# A minibinder for a Streptomyces I36 peptidase inhibitor

The surface we examined lay on a family I36 peptidase inhibitor from Streptomyces sp. 3213.3. Built from loops and short stretches of strand, it placed aromatic and aliphatic side chains beside several acidic ones. A 65-residue minibinder covered it.

The target sequence: MSPFASPAEQAGLTATETAALQNQVDRYLAQAGGKQMAANVIDLGGRSLMFVALPGESHPRDMTDEALVDHCALPVDYGYFCAYSRQSFTGSSIPMWNCTLYRIPWTANGSWVDNQTTGTVANFLDDSGVSRWNDDGAFNIDEDAPWYWVHWIKN

The starting binder: GKYSANMTAEEFREYLEAQPPKSQLVIIRLFEQIEQPKVQKHLKILREFVKENGLEEEVEELAKQ

Predicted starting complex, target first:
């Protein structure tokens, strides 16, 4: 039994939803590594957190038993670059704020919102670490992002 | 194409019309809550888009999430 099942159920998930969430987290852990920190949060290393959405849901659930805040919950908090696992600003999310390299663990097309301080540029790096594009600075958005080649964001 | 704060009114309207419906609603919600000055000129266009497409109720429902 996952130590996170009870917190998830206390946050209002059914037993079926709790199992589905844990299965999704387990798939991300196998694919990308990291450590589970909460029912729907993975620490990807380097102060990078992924907030995991249940399959078929547009946004991560609010887990009231955790102090962890999804700064990518819409509307995106000021100061953050937010990457989303699916198009149209949906799916799992990774808030980015530390002006560092953040890994993109998804390969399907997703989306992003750059709500960092005005003019702060996010660089999009391929799997060799080469910057091939930048977003021309905050504020900016893309509802259809090419995670198949973008491996890192340097915000 | 991608959004740019330098878009003319016409370019921004075309950008909005090209977006999937889910993205349109999210973009409207985001821009109304974003305090950055770069987006203010596009807010008028967004409000017109909402009226023209009858999206007032949908936008209100997103605001409650």
């Amino acid at each position: 039994m996952s130590p996170f099942a009870s917190p998830a159920e206390q946050a209002g998930l059914t037993a079926t939803e709790t199992a589905a969430l844990q299965n999704q987290v387990d798939r991300y852990l196998a694919q990308a590594g990291g450590k589970q920190m909460a029912a729907n949060v993975i620490d990807l290393g380097g102060r990078s957190l992924m907030f995991v959405a249940l399959p078929g849901e547009s946004h991560p659930r609010d887990m009231t038993d955790e102090a962890l805040v999804d700064h990518c919950a819409l509307p995106v908090d000021y100061g953050y670059f937010c990457a989303y696992s699916r198009q149209s600003f949906t799916g799992s999310s990774i808030p980015m704020w530390n002006c560092t390299l953040y890994r993109i663990p998804w390969t399907a097309n997703g989306s992003w919102v750059d709500n960092q301080t005005t003019g702060t540029v996010a660089n999009f790096l391929d799997d060799s670490g080469v910057s091939r594009w930048n977003d021309d600075g905050a504020f900016n958005i893309d509802e259809d992002a090419p995670w198949y080649w973008v491996h890192w964001i340097k915000n | 194409g991608k959004y740019s704060a330098n878009m003319t009114a016409e370019e921004f309207r075309e950008y909005l019309e090209a977006q999937p419906p889910k993205s349109q609603l999210v973009i409207i919600r985001l821009f109304e809550q974003i305090e950055q000055p770069k987006v203010q000129k596009h807010l008028k266009i967004l409000r017109e888009f909402v009226k023209e497409n009858g999206l007032e109720e949908e936008v209100e429902e997103l605001a409650k999430q």

All structures were computed, and each mutation's effect was inferred from those models, with nothing measured. Every mutant was made from, and compared with, the best design so far.

At the start, the binder's N-terminal loop lay along the target's Trp133 and Asn140 to Asp142. Its second helix crossed the target's Leu74, Pro75 and Phe89, while the following loop and third helix met the target's Phe139.

## The second helix and its flanking loops

We began with Tyr3Leu/Leu30Val/Ile34Met, which was predicted to bind less strongly than the starting design. The original residues had touched the target's Asn140 and Ile141, Leu74 and Pro75, and Phe139, respectively. The mutant had no reliable docked position, so no single mutation could be blamed.

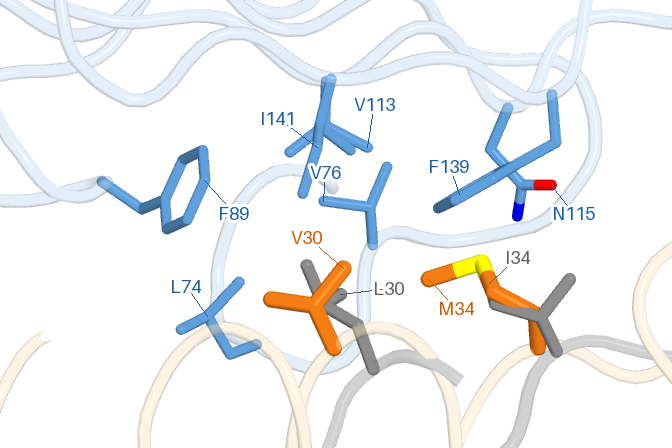
Leu30Val and Ile34Met near the target's Leu74, Phe89 and Phe139, with old side chains gray, new ones orange and target residues blue. In every panel, a dashed line is a polar contact in that particular model; the text follows the consensus of the predictions, so the two can differ.

The predicted affinity of Gln19Arg came out far ahead. The binder's glutamine had only grazed the target's Glu143, whereas arginine formed a salt bridge with it, a natural pairing for a long, positive side chain. The binder's Gly1 also gained a backbone hydrogen bond to the target's Asp142. This became the best design so far.

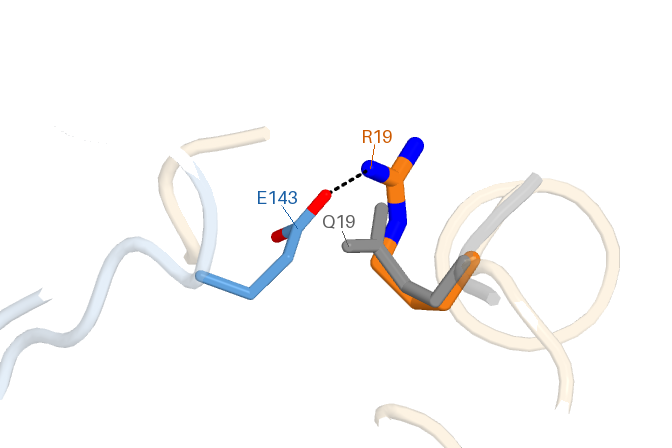
Gln19Arg beside the target's Glu143.

With Pro37Ser, the binder was expected to hold the target less avidly. The proline, in the third helix, had brushed the target's Thr118, and serine made no lasting contact. Proline's rigidity may have helped position the neighbouring loop.

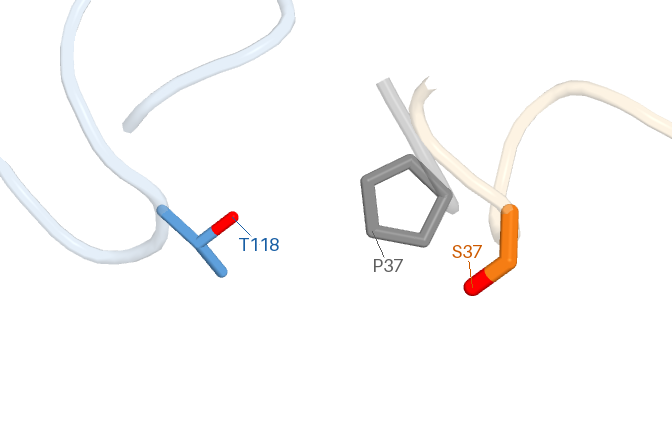
Pro37Ser near the target's Thr118.

Modelled binding after Val26Asn was about the same. In the second helix, valine had rested on the target's Phe89, while asparagine hydrogen-bonded to its Ser88. A polar contact apparently could replace a greasy one here, but we kept valine.

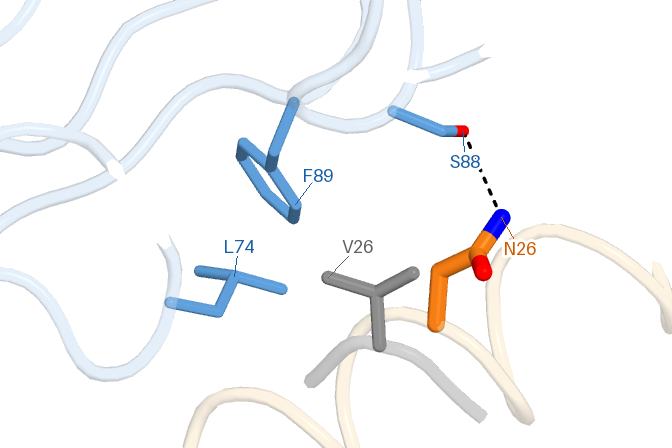
Val26Asn with the target's Leu74, Ser88 and Phe89.

Gly1Asn/Leu30Ile/Gln33Ile engaged the target far less strongly in the prediction. The binder's first residue lost its backbone hydrogen bonds to the target's Asp142 and Glu143. Leucine at binder position 30 had reached the target's Pro75, Val113 and Phe139, but isoleucine kept only Phe139. Position 33 still touched Pro75. Either loss could have contributed.

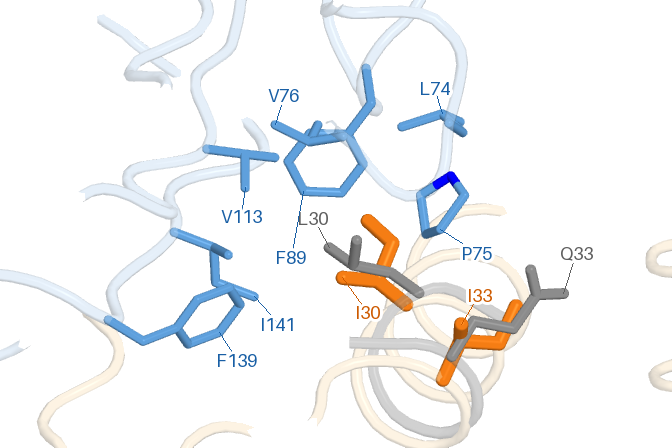
Leu30Ile and Gln33Ile among the target's Pro75, Val113 and Phe139.

## The third helix and the approach to it

The computed consequence of Leu46Ala was strengthened binding, and we carried it forward. Neither side chain at this third-helix position touched the target steadily. Elsewhere, the binder's Ser4 gained a hydrogen bond to the target's Asp136, and its Ala5 paired with the backbone of the target's Phe139. Those bonds had also appeared with Val26Asn without benefit, so the contacts left the gain unexplained.

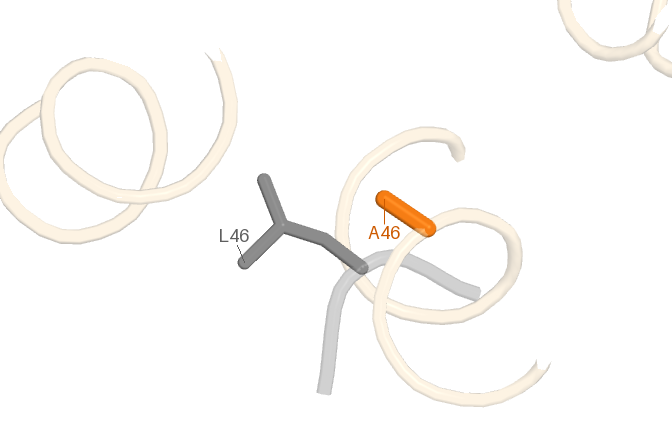
Leu46Ala, with no target residue close enough to draw.

Gln33Phe was predicted to bind far less strongly than the best design so far. Both residues lay against the target's Pro75, but the binder's Ser4 and Ala5 lost their new bonds. The bulky ring may have shifted how the binder sat.

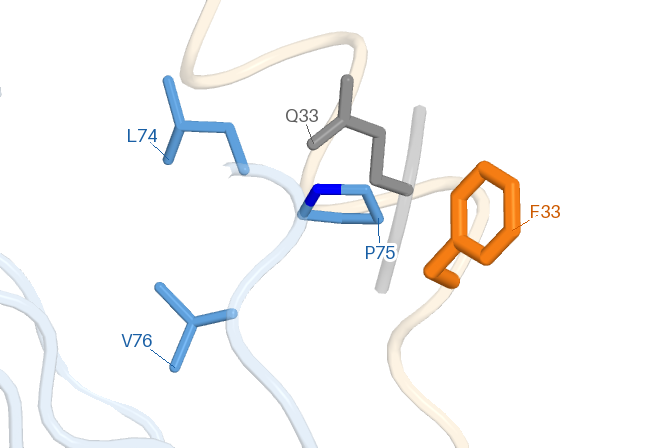
Gln33Phe beside the target's Leu74, Pro75 and Val76.

For Gln36Asn, the predicted affinity came out about even. The loop glutamine had hydrogen-bonded to the target's Asn115, while the shorter asparagine only skimmed its Thr118 and Phe139. That bond seemed dispensable, though the mutant was not adopted.

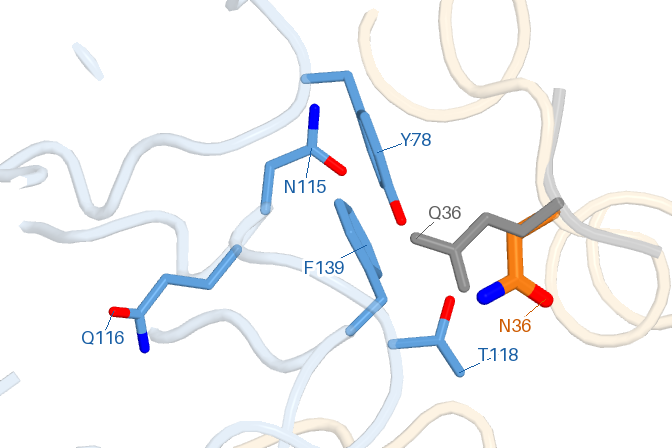
Gln36Asn near the target's Asn115, Thr118 and Phe139.

## The N-terminal loop and the acidic edge

A binder carrying Gly1His was expected to bind less avidly. Glycine's backbone had hydrogen-bonded to the target's Asp142 and Glu143, which histidine hardly reached. Having no side chain probably let glycine settle close to them.

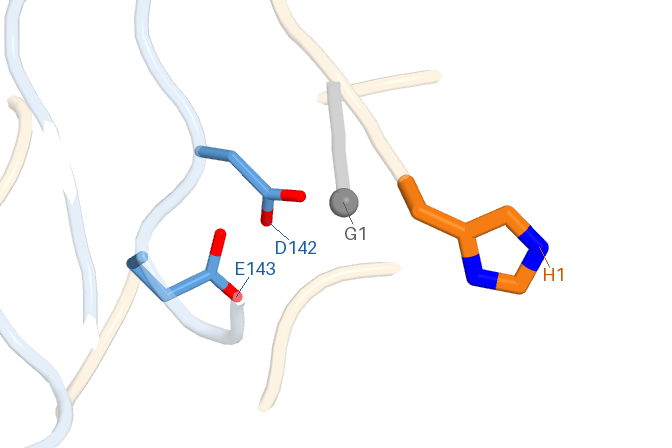
Gly1His at the target's Asp142 and Glu143.

After Lys2Tyr, computed binding was essentially unchanged. Lysine had lain against the target's Trp133 and Asp142. Tyrosine spread over its Trp112, Trp133 and Asp135, and hydrogen-bonded to its Asp136 and Asn140. A ring fitted here, but the extra contacts brought no clear gain, and lysine stayed.

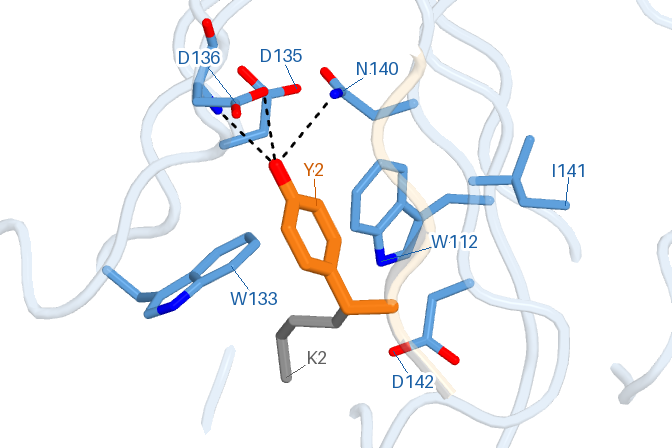
Lys2Tyr with the target's Trp112, Trp133, Asp136 and Asn140.

In the model, Ser23Ala engaged the target about as strongly as the best design so far. Both small side chains sat against the target's Glu143, suggesting that this second-helix position did not need a hydroxyl. We retained serine.

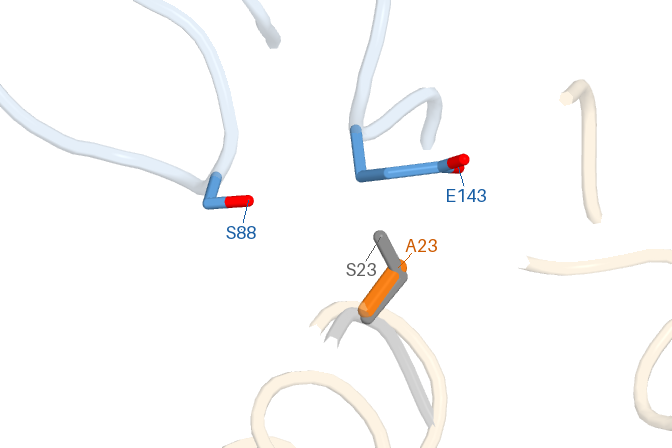
Ser23Ala near the target's Ser88 and Glu143.

The predicted consequence of Gly1Asn alone was weakened binding. Asparagine found a hydrogen bond to the target's Asp144 but gave up glycine's backbone bonds to Asp142 and Glu143, apparently a poor trade. The drop was smaller than in the earlier triple mutant, so the mutations at binder positions 30 and 33 had probably added to that loss.

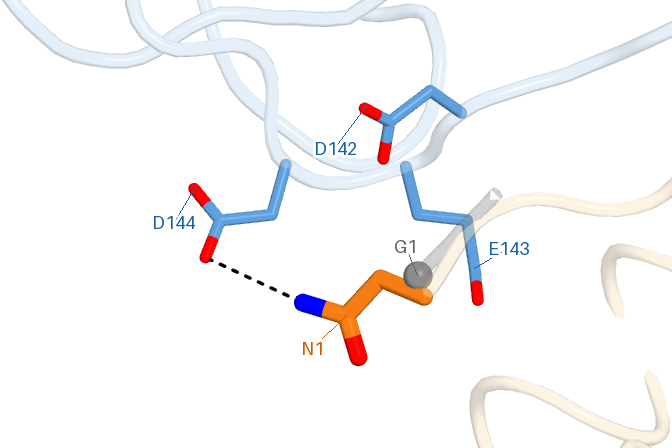
Gly1Asn beside the target's Asp142, Glu143 and Asp144.

## Around the target's Phe139 and Asp136

Val39Gln was predicted to bind far less strongly. From the third helix, valine had packed against the target's Phe139, whereas glutamine hydrogen-bonded to that residue's backbone. The binder's Gly1 also lost its bonds. A polar amide seemed a poor substitute for hydrophobic contact here.

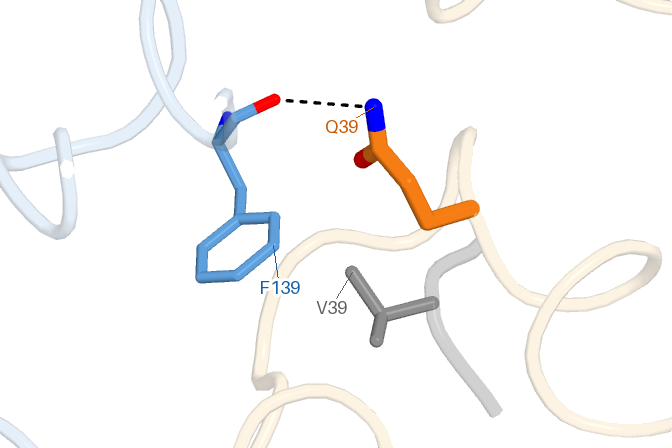
Val39Gln at the target's Phe139.

The modelled affinity of Ser4Arg came out far behind. Serine had hydrogen-bonded to the target's Asp136, which arginine scarcely touched, and the binder's Ala5 and Asn6 lost their hydrogen bonds too. Despite its complementary charge, arginine was probably too long for this closely fitted loop.

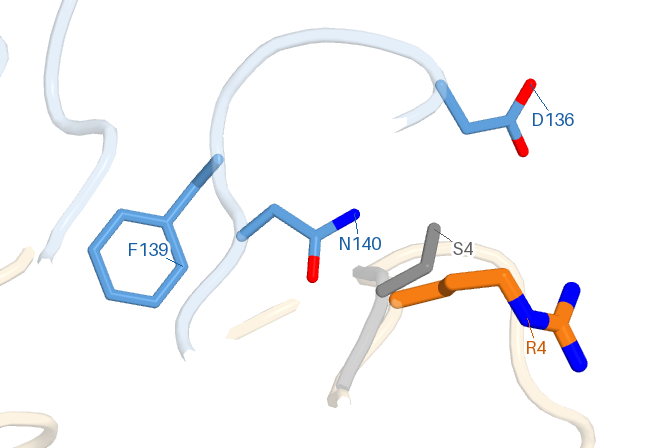
Ser4Arg near the target's Asp136, Phe139 and Asn140.

With Ala5Met, the binder was expected to bind about as avidly as before. Methionine kept alanine's packing and backbone pairing with the target's Phe139 and added contact with its Ala138. The backbone bond plausibly mattered more than side-chain size, and we stayed with alanine.

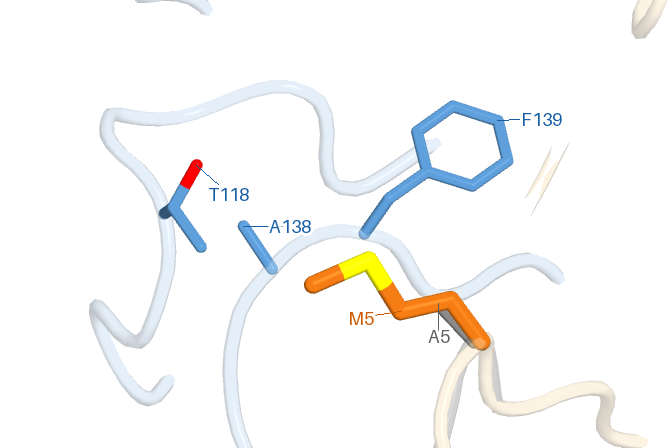
Ala5Met with the target's Thr118, Ala138 and Phe139.

Predicted binding after Lys2Met/Asn6Leu/Val39Gln was far weaker. The original residues had met the target's Trp133 and Asp142, Asp136, and Phe139, respectively, but the mutant could not be placed with confidence. Val39Gln had already caused a large drop alone, so this said little about the other mutations.

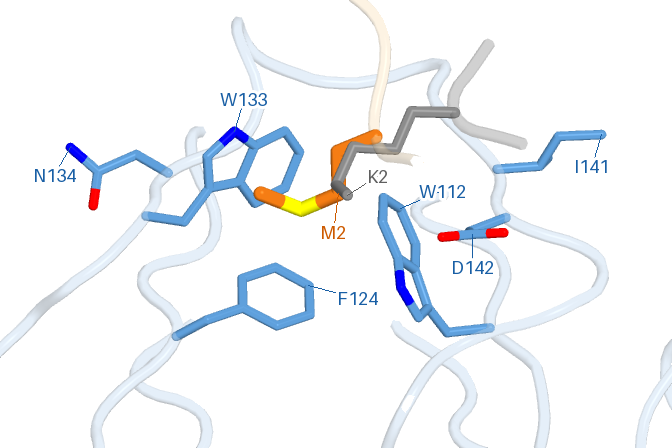
Lys2Met, laid onto the earlier design's pose, near the target's Trp112, Trp133 and Asp142.

Asn6Leu by itself engaged the target far less strongly in the model. Asparagine had hydrogen-bonded to the target's Asp136. Leucine had no polar group to offer that carboxylate and made only glancing contact, which likely explained the loss.

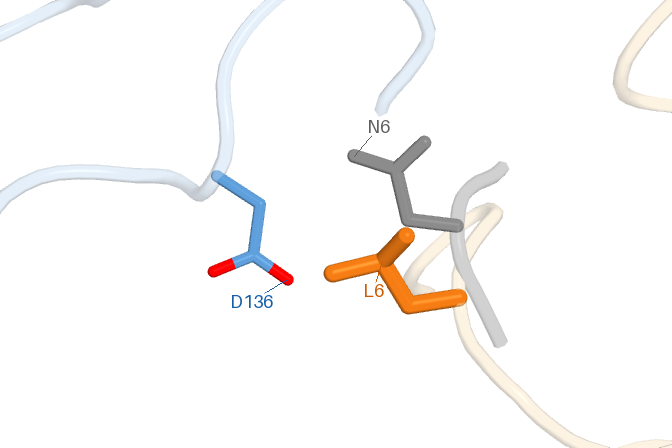
Asn6Leu beside the target's Asp136.

## The N-terminus and the central segment

The computed consequence of Gly1Phe was greatly weakened binding. Glycine's backbone bonds to the target's Asp142 and Glu143 disappeared, leaving a faint touch on Asp142. As with histidine and asparagine, a side chain appeared to pull the terminus out of place.

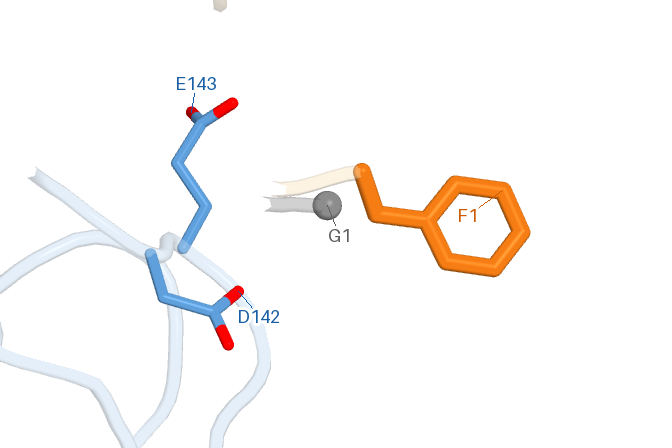
Gly1Phe at the target's Asp142 and Glu143.

Lys2Trp/Arg29Val/Gln36Asn was predicted to bind more strongly, and we kept it. Where lysine had met the target's Trp133 and Asp142, tryptophan packed against its Trp112, Trp133 and Asp136 and hydrogen-bonded to its Asn140. Neither residue at binder position 29 made steady contact. The new asparagine kept the bond to the target's Asn115 and also touched its Phe139. Tryptophan's broad ring may have helped, but Lys2Tyr and Gln36Asn had each been neutral, and no mutant isolated the cause.

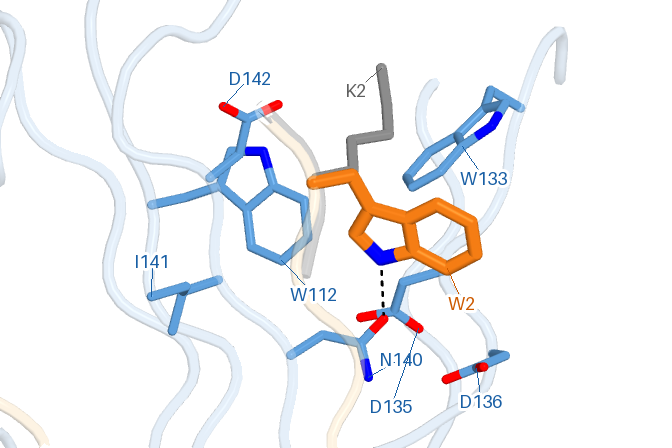
Lys2Trp with the target's Trp112, Trp133, Asp136 and Asn140.

## The whole interface

The best design overall carried Lys2Trp/Gln19Arg/Arg29Val/Gln36Asn/Leu46Ala. It was predicted to bind far more strongly than the starting binder, with a confidently modelled interface.

Its sequence: GWYSANMTAEEFREYLEARPPKSQLVIIVLFEQIENPKVQKHLKIAREFVKENGLEEEVEELAKQ

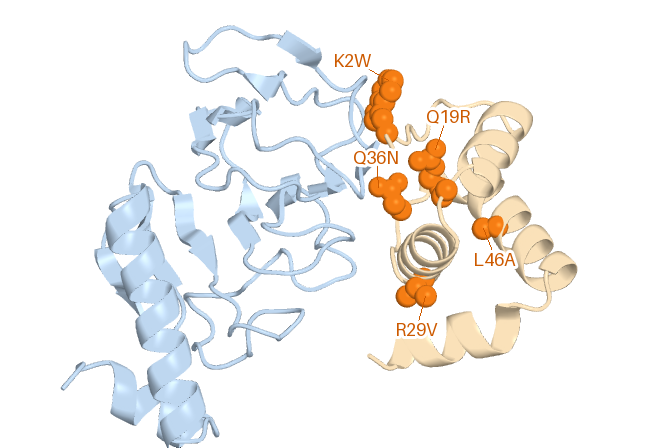
The final complex, with the target pale blue, the binder pale orange and side chains that differ from the start as orange spheres.

The predictions favored a binder whose N-terminal loop lay close along the target, with Gly1 against the target's Asp142 and Glu143, and the short polar Ser4 and Asn6 bonding to its Asp136. They favored arginine at binder position 19, paired with the target's Glu143, and accepted an aromatic ring at position 2, beside the target's Trp112 and Trp133.

The hydrophobic contact came from the binder's Tyr3, Ile27, Leu30, Phe31, Ile34 and Val39, spread over the target's Pro75, Phe89, Phe139 and Ile141. Of these, only Val39 was tested alone. Binder positions 5, 23, 26 and 36 tolerated the replacements tried, while alanine was preferred at 46 for reasons the contacts did not reveal.

The predictions argued against adding a side chain at binder position 1, and against arginine at 4, leucine at 6, phenylalanine at 33, serine in place of Pro37, or glutamine at 39.